Substitutions in a nanobody against a GreA/GreB domain

The target is a transcription elongation factor GreA/GreB C-terminal domain-containing protein from Micrococcales.

Target sequence: MEDVVEKIWMTPTALQRLQEELAELTRGGAQSSARARELRGLIEHAEVAAKPDDGRVEPGMQVSVRFESTGREATFLLGSRALAGLDPTVEVDVYSADSPLGRALVGSTVGSTVTFTPPAGQQRVSVLAAVPFA

Starting nanobody, numbered sequentially along the chain: QVQLQESGGGLVQAGGSLRLSCAASGRTDSIHVMGWFRQAPGTEREFVAAILKIGGTTYYADSVKGRFTISIDKAKNTVYLQMNSLKPEDTAVYYCAAASGGRSARGRFYWGQGTQVTVSS

A model of the two together, with the target as the first chain:
Amino acid sequence: MEDVVEKIWMTPTALQRLQEELAELTRGGAQSSARARELRGLIEHAEVAAKPDDGRVEPGMQVSVRFESTGREATFLLGSRALAGLDPTVEVDVYSADSPLGRALVGSTVGSTVTFTPPAGQQRVSVLAAVPFA
Amino acid sequence: QVQLQESGGGLVQAGGSLRLSCAASGRTDSIHVMGWFRQAPGTEREFVAAILKIGGTTYYADSVKGRFTISIDKAKNTVYLQMNSLKPEDTAVYYCAAASGGRSARGRFYWGQGTQVTVSS
């Protein structure tokens, strides 16, 4: 039975860049460094497959939302900004899954409304679309 | 840029059927999902149905599940909403919607102008 291990979604290019950095550190004799340990953890838990096409929001999805208080709409990749930054072909806005909005969105489905509480007060957000990012 | 044009709205008796169409034009090859929302007076715009362009997966609001069917003609970039067993509560302006996506910063969400559906008792 596998322990609960949180997977970290990233693009295949981002994973390749992490692997290249670890290889460079190892050649330089820094294989026991804190960075090398961090990289091994990221690589070990990496998930590069497209997410299921089921309308459920999770990291690795492009999500469109409407902020109900203002009517403003946003479309973004839900994931890690640092990891997405390793892939120069990712030009879409990236919102952190660990942000208050990101945490409220994970696990929701297209057509639902979620709430979250930024410093300015509670907001309602409608999920308009969630599609696998590829 | 994507433009969405709805058609097929109108007046129908309760229990009747109506079929909405929405044609997408412009840079349609970047569209990943199309769907429908609706808004009755004094209410928030609410989700009705959506379909993913490539895989054909469909989503429905609980209030319409079993009565409405969404479909897509990929060659025409046209989505359809077959509405059966209509109720007065389905009365609303129905808006077509589309989301573009991919790796470009040009990923956006688009709305049509809306088409009125009125279901009389």
């Amino acid at each position: 039975m596998e322990d609960v291990v949180e997977k970290i979604w990233m693009t295949p290019t981002a994973l390749q860049r992490l692997q290249e950095e670890l290889a460079e550190l190892t050649r330089g004799g820094a294989q026991s460094s804190a960075r090398a340990r961090e990289l091994r953890g990221l690589i070990e838990h990496a998930e590069v497959a497209a997410k299921p096409d089921d309308g459920r929001v999770e990291p690795g999805m492009q999500v469109s939302v409407r902020f109900e208080s203002t009517g403003r709409e946003a479309t973004f990749l839900l994931g890690s900004r640092a990891l997405a930054g390793l892939d120069p072909t990712v030009e879409v806005d990236v919102y952190s899954a660990d942000s208050p909005l990101g945490r409220a969105l994970v696990g929701s489905t297209v057509g639902s409304t979620v709430t979250f509480t930024p410093p300015a007060g509670q907001q309602r957000v409608s999920v308009l679309a969630a599609v696998p990012f590829a | 840029q994507v433009q969405l044009q709805e058609s097929g709205g109108g007046l129908v008796q309760a229990g009747g059927s109506l079929r909405l169409s929405c044609a997408a034009s412009g840079r349609t090859d970047s569209i990943h999902v199309m769907g429908w929302f609706r808004q009755a007076p004094g209410t928030e715009r609410e989700f009705v149905a959506a379909i993913l362009k490539i895989g054909g997966t469909t989503y429905y609001a609980d209030s319409v599940k079993g009565r409405f069917t969404i479909s897509i003609d990929k060659a025409k970039n046209t989505v359809y909403l077959q509405m059966n067993s209509l109720k007065p509560e389905d009365t609303a302006v129905y808006y077509c919607a589309a989301a573009s996506g991919g790796r470009s910063a040009r990923g956006r969400f688009y709305w049509g102008q809306g088409t009125q559906v009125t279901v009389s008792s």

All structures and binding outcomes here are computed, not measured.

The first step is Phe109Asp, in the binder's CDR3, where the phenylalanine rests against the target's Ser64 and Leu128. The predicted grip loosens sharply, and no reliable complex emerges. A short, charged side chain is probably a poor replacement for a ring covering a leucine. The starting design remains the running best.

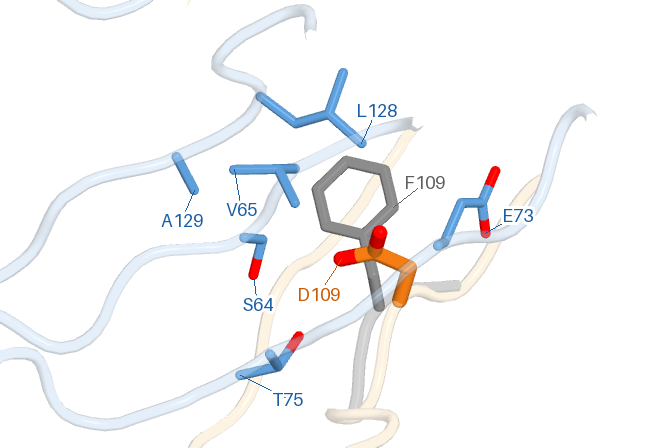
Phe109Asp near the target's Ser64 and Leu128, with the old side chain gray, the new one orange and target residues blue. Here and below, any dashes link polar atoms that lie close in one sampled model; some don't hold up in repeat predictions, and the text doesn't count them.

The next step, Val33Phe + Phe109Ser, replaces the same ring along with a CDR1 valine that touches the target's Val131. Predicted binding falls steeply, and the binder finds no convincing position. Serine would leave Leu128 uncovered, but the larger residue at 33 could also be responsible.

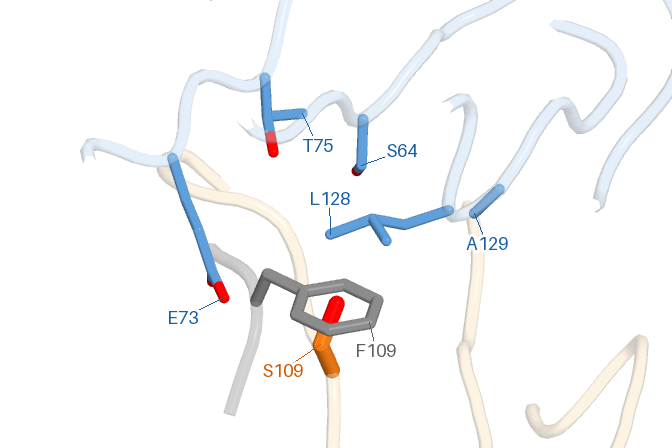
Phe109Ser beside the target's Ser64, Leu128 and Ala129.

Arg103Ile changes a CDR3 arginine that forms a salt bridge with the target's Asp87, hydrogen bonds to Thr89, lies against Phe133 and Ala134, and makes a backbone hydrogen bond with Glu91. Once isoleucine is introduced, the modelled interaction weakens greatly and its geometry becomes uncertain. Losing the charged, hydrogen-bonding tip is a plausible cause.

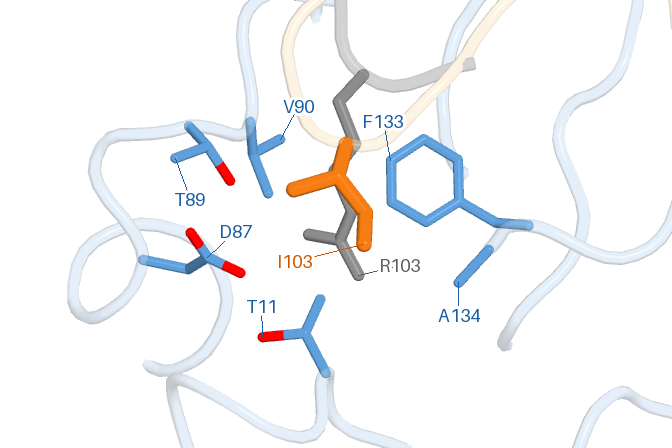
Arg103Ile among the target's Asp87, Thr89, Phe133 and Ala134.

Arg103Gly removes that side chain altogether. This is predicted to be very harmful, again leaving no dependable complex. Since a branched residue and the smallest residue fare alike, this arrangement of the loop seems to depend on the arginine's reach and polar contacts.

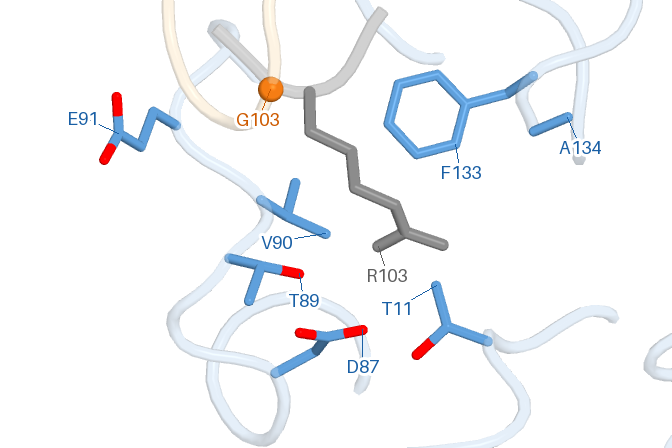
Arg103Gly near the target's Asp87, Thr89 and Glu91.

Tyr59Leu alters CDR2, where the tyrosine lies against the target's loop residues Asp54 and Gly55. Relative to the running best, predicted binding improves greatly. Leucine contacts the target's Val110 instead, while the binder's Phe109 gains the target's Ala129 and its Trp111 gains Leu128. The smaller, nonpolar side chain may let the binder settle more closely against the target's strands. This design becomes the running best.

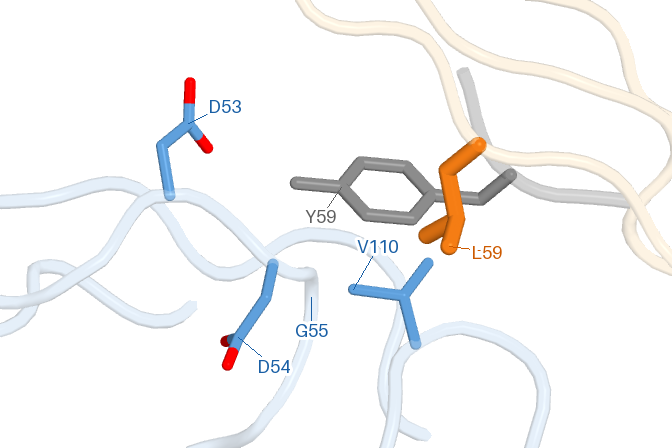
Tyr59Leu with the target's Asp54, Gly55 and Val110.

Ser100Gly + Gly102Ser + Phe109Asn changes two CDR3 residues that make backbone hydrogen bonds to the target's Gln62, plus the ring now touching Ser64, Leu128 and Ala129. The modelled hold becomes far weaker, with no trustworthy placement. Another polar residue at 109 fits the earlier losses, although moving a glycine could also disturb the loop.

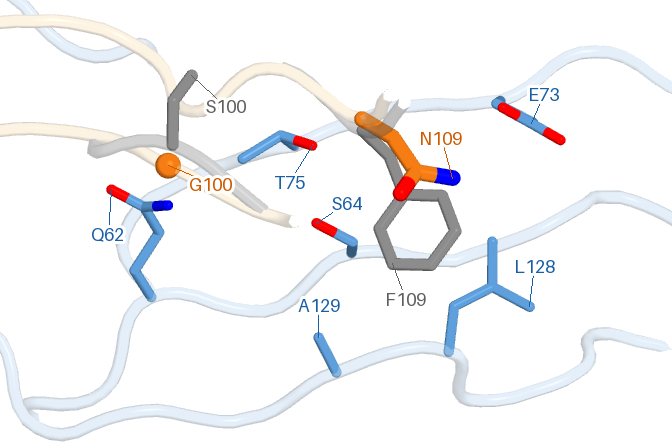
Phe109Asn and Ser100Gly near the target's Gln62, Ser64 and Leu128.

In Thr57Ile + Arg103Ile, the CDR2 threonine only grazes the target's Asp53, while the arginine still holds Asp87, Thr89 and the target's C-terminal end. Computed binding drops heavily. The binder docks differently, with Ile57 against the target's Val92 and the backbone of Ile103 hydrogen bonded to Asp53. Arg103Ile was damaging alone, so this step says little about position 57.

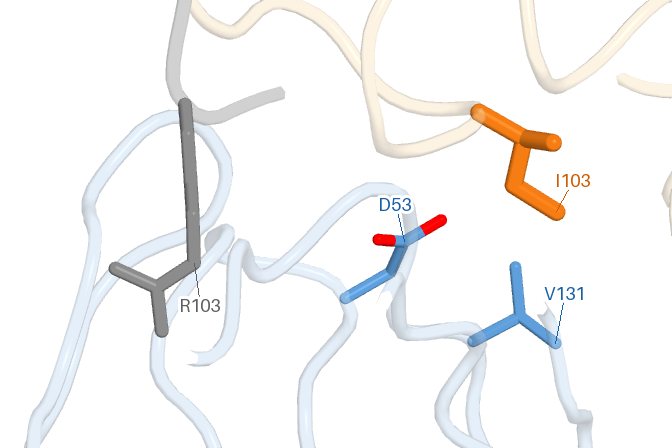
Arg103Ile with the target's Asp53 and Val131, the old binder laid onto the new pose.

Arg103Ser + Phe109Asp replaces both the arginine paired with the target's Asp87 and the ring over its Leu128. With these in place, the predicted interaction is much weaker and has no well-defined structure. Two apparent anchors are lost together, and their shares cannot be separated.

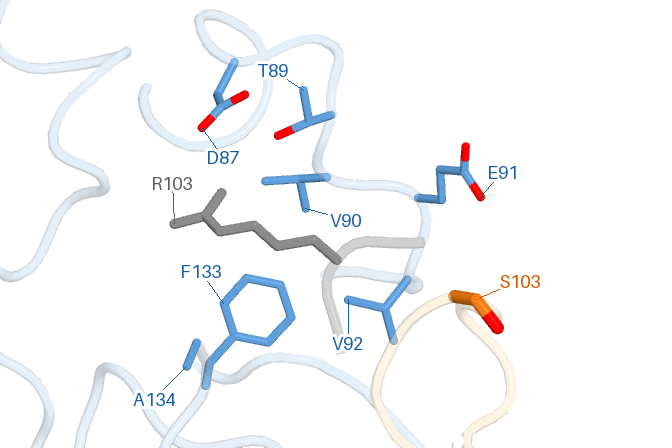
Arg103Ser near the target's Asp87, Thr89 and Phe133.

Ser104Tyr + Gly107Leu enlarges two CDR3 residues that contribute little contact: the serine brushes the target's Glu91, and the glycine its Gln62, Thr75 and Val92. The pair is predicted to benefit binding. The binder shifts, and Tyr104 lies against the target's Thr11, Phe133 and Ala134, with a backbone hydrogen bond to Phe133. Leu107 meets Gln62, Val63, Thr75 and Val131, and its backbone bonds to Gln62.

The binder's His32 also gains a hydrogen bond to the target's Asp53, while its Arg103 gives up the Asp87 salt bridge and its Val33 leaves Val131. Filling space along the target's surface probably outweighs these losses, though neither substitution can be credited alone. Both join the running best.

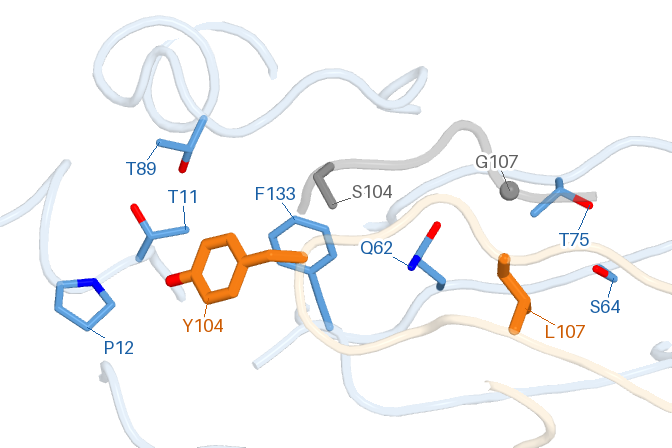
Gly107Leu and Ser104Tyr among the target's Thr11, Gln62, Thr75 and Phe133.

Gly102His + Arg103Thr + Tyr104Leu rewrites the stretch beside the target's C-terminus. The glycine and arginine now touch it only lightly, whereas the tyrosine covers Phe133 and Ala134. Against the running best, predicted binding deteriorates badly, and no credible complex forms. Losing the ring or the glycine's flexibility could explain this, but the step does not isolate either.

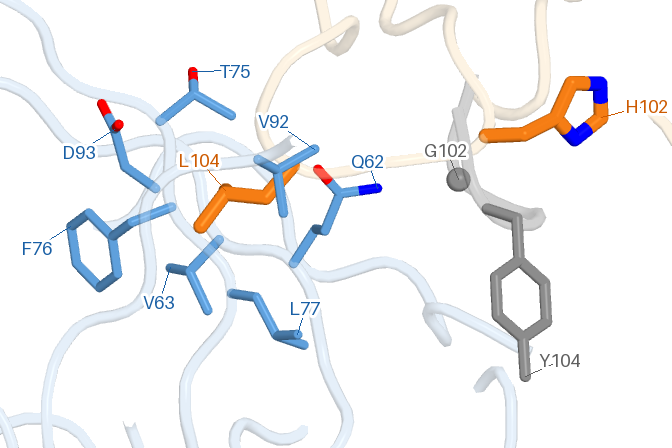
Tyr104Leu and Gly102His, with the target's Gln62, Thr75 and Val92.

Ala99Gln lengthens a CDR3 residue in marginal contact with the target's Ala129. The predicted grip slackens drastically, leaving the binder's position unresolved. So slight a contact does not explain the loss, though there may simply be no room for glutamine at the base of the loop.

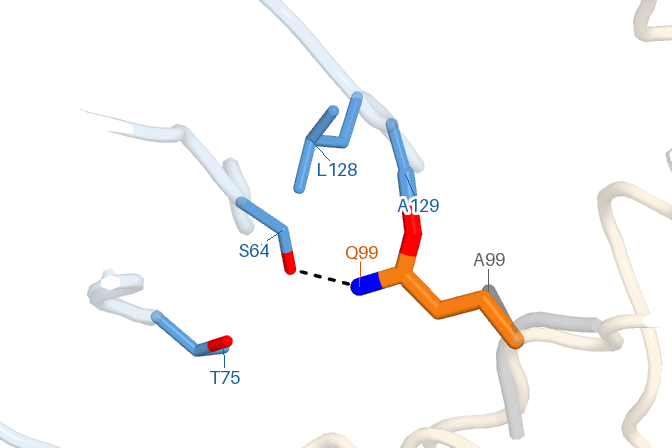
Ala99Gln near the target's Ser64, Leu128 and Ala129.

Leu52Asn + Gly55Arg + Thr57Gly remodels CDR2. The leucine sits against the target's Asp53, and the other two residues have no consistent partner. Predicted binding increases. Asn52 hydrogen bonds to Asp53, Arg55 lies against the same aspartate, and Gly57 stays clear of the target. Elsewhere, the binder's Arg103 gains a backbone bond with the target's Phe133, and its Leu59 leaves Val110. A hydrogen-bond donor and a nearby positive charge plausibly suit a carboxylate better than leucine does. All three substitutions are carried forward, their separate effects unknown.

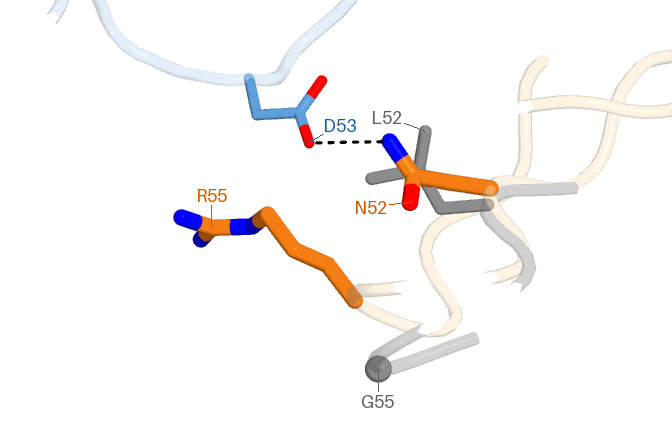
Leu52Asn and Gly55Arg around the target's Asp53.

Arg103Tyr + Arg106Phe + Leu107Ser returns to CDR3. Arg103 has its backbone bond to the target's Phe133, Arg106 bonds to the backbone of Glu91 and touches Val92, and Leu107 spans Gln62, Thr75 and Val131. After these changes, the modelled interaction weakens severely and no firm pose is found. Phenylalanine cannot supply a side-chain hydrogen bond, and serine covers less surface than leucine, so either may contribute.

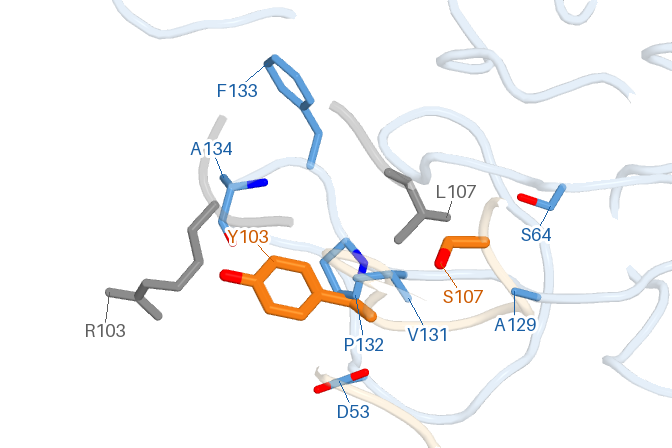
Leu107Ser and Arg103Tyr, with the target's Ser64, Val131 and Phe133.

Leu107Tyr changes only the leucine lying across the target's Gln62, Thr75 and Val131. This is computed to be very detrimental. Tyrosine hydrogen bonds to Gln62, keeps Thr75 and reaches Val92 and Phe133, but misses Val131. The binder shifts, and despite some regained contacts, its His32 loses both Asp53 and Val131 on the target. The ring seems too bulky to occupy the leucine's place.

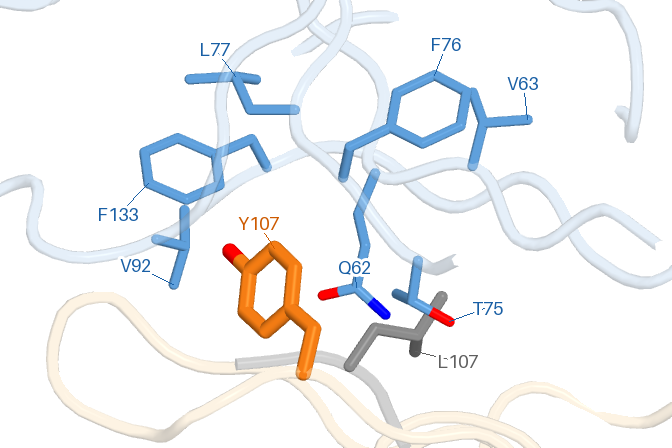
Leu107Tyr among the target's Gln62, Thr75, Val92 and Phe133.

Arg103Met revisits the arginine, whose remaining contact is the backbone hydrogen bond with the target's Phe133. Compared with the running best, predicted binding is essentially unchanged. Methionine keeps that bond, which suggests that the charge became dispensable once the loop moved away from Asp87. The running best retains arginine.

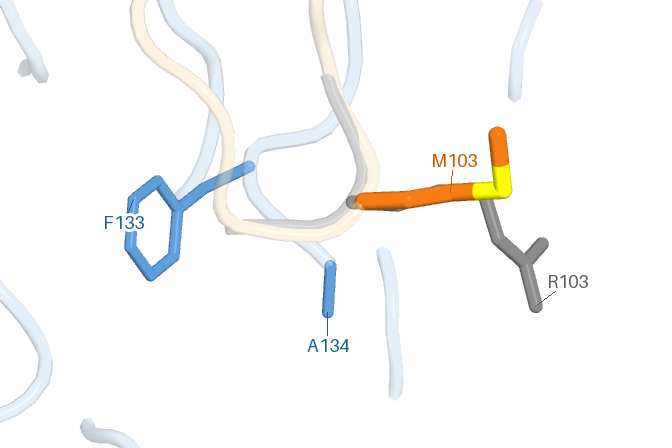
Arg103Met beside the target's Phe133 and Ala134.

The best design overall carries Leu52Asn + Gly55Arg + Thr57Gly + Tyr59Leu + Ser104Tyr + Gly107Leu. It is predicted to bind far better than the starting nanobody, with a confidently modelled interface.

Final sequence: QVQLQESGGGLVQAGGSLRLSCAASGRTDSIHVMGWFRQAPGTEREFVAAINKIRGGTLYADSVKGRFTISIDKAKNTVYLQMNSLKPEDTAVYYCAAASGGRYARLRFYWGQGTQVTVSS

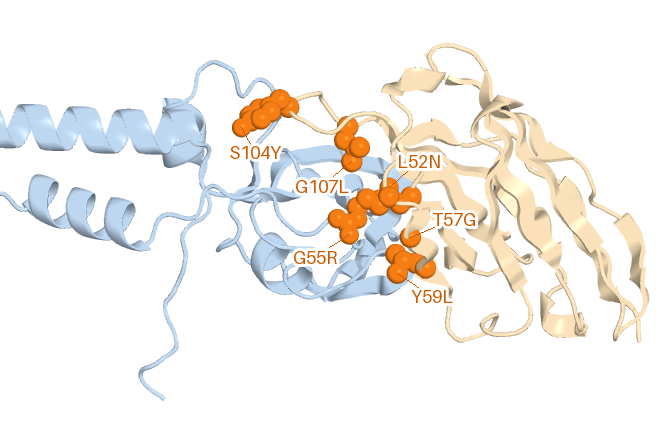
The final complex, with the target pale blue, the binder pale orange and side chains that differ from the start as orange spheres.

The predictions favor a binder that covers the target's strands with well-fitted hydrophobic side chains. Phe109, Phe37 and Trp111 gather around the target's Leu128, Leu107 bridges its Thr75 and Val131, and Tyr104 covers its Phe133 and Ala134. Backbone hydrogen bonds from CDR3 to the target's Gln62 and Phe133 accompany this packing. Around the target's Asp53, the favored design offers polar or positive groups in His32, Asn52 and Arg55. Its framework adds a salt bridge from Glu44 to the target's Arg124 and a hydrogen bond from Trp111 to Glu73, and leucine is preferred to tyrosine at 59.

The predictions disfavor small polar or charged residues at binder position 109, glutamine in place of Ala99, and tyrosine at 107. Position 103 depends on its surroundings: arginine is favored while it pairs with the target's Asp87, but methionine serves about as well once the contact runs through the backbone alone.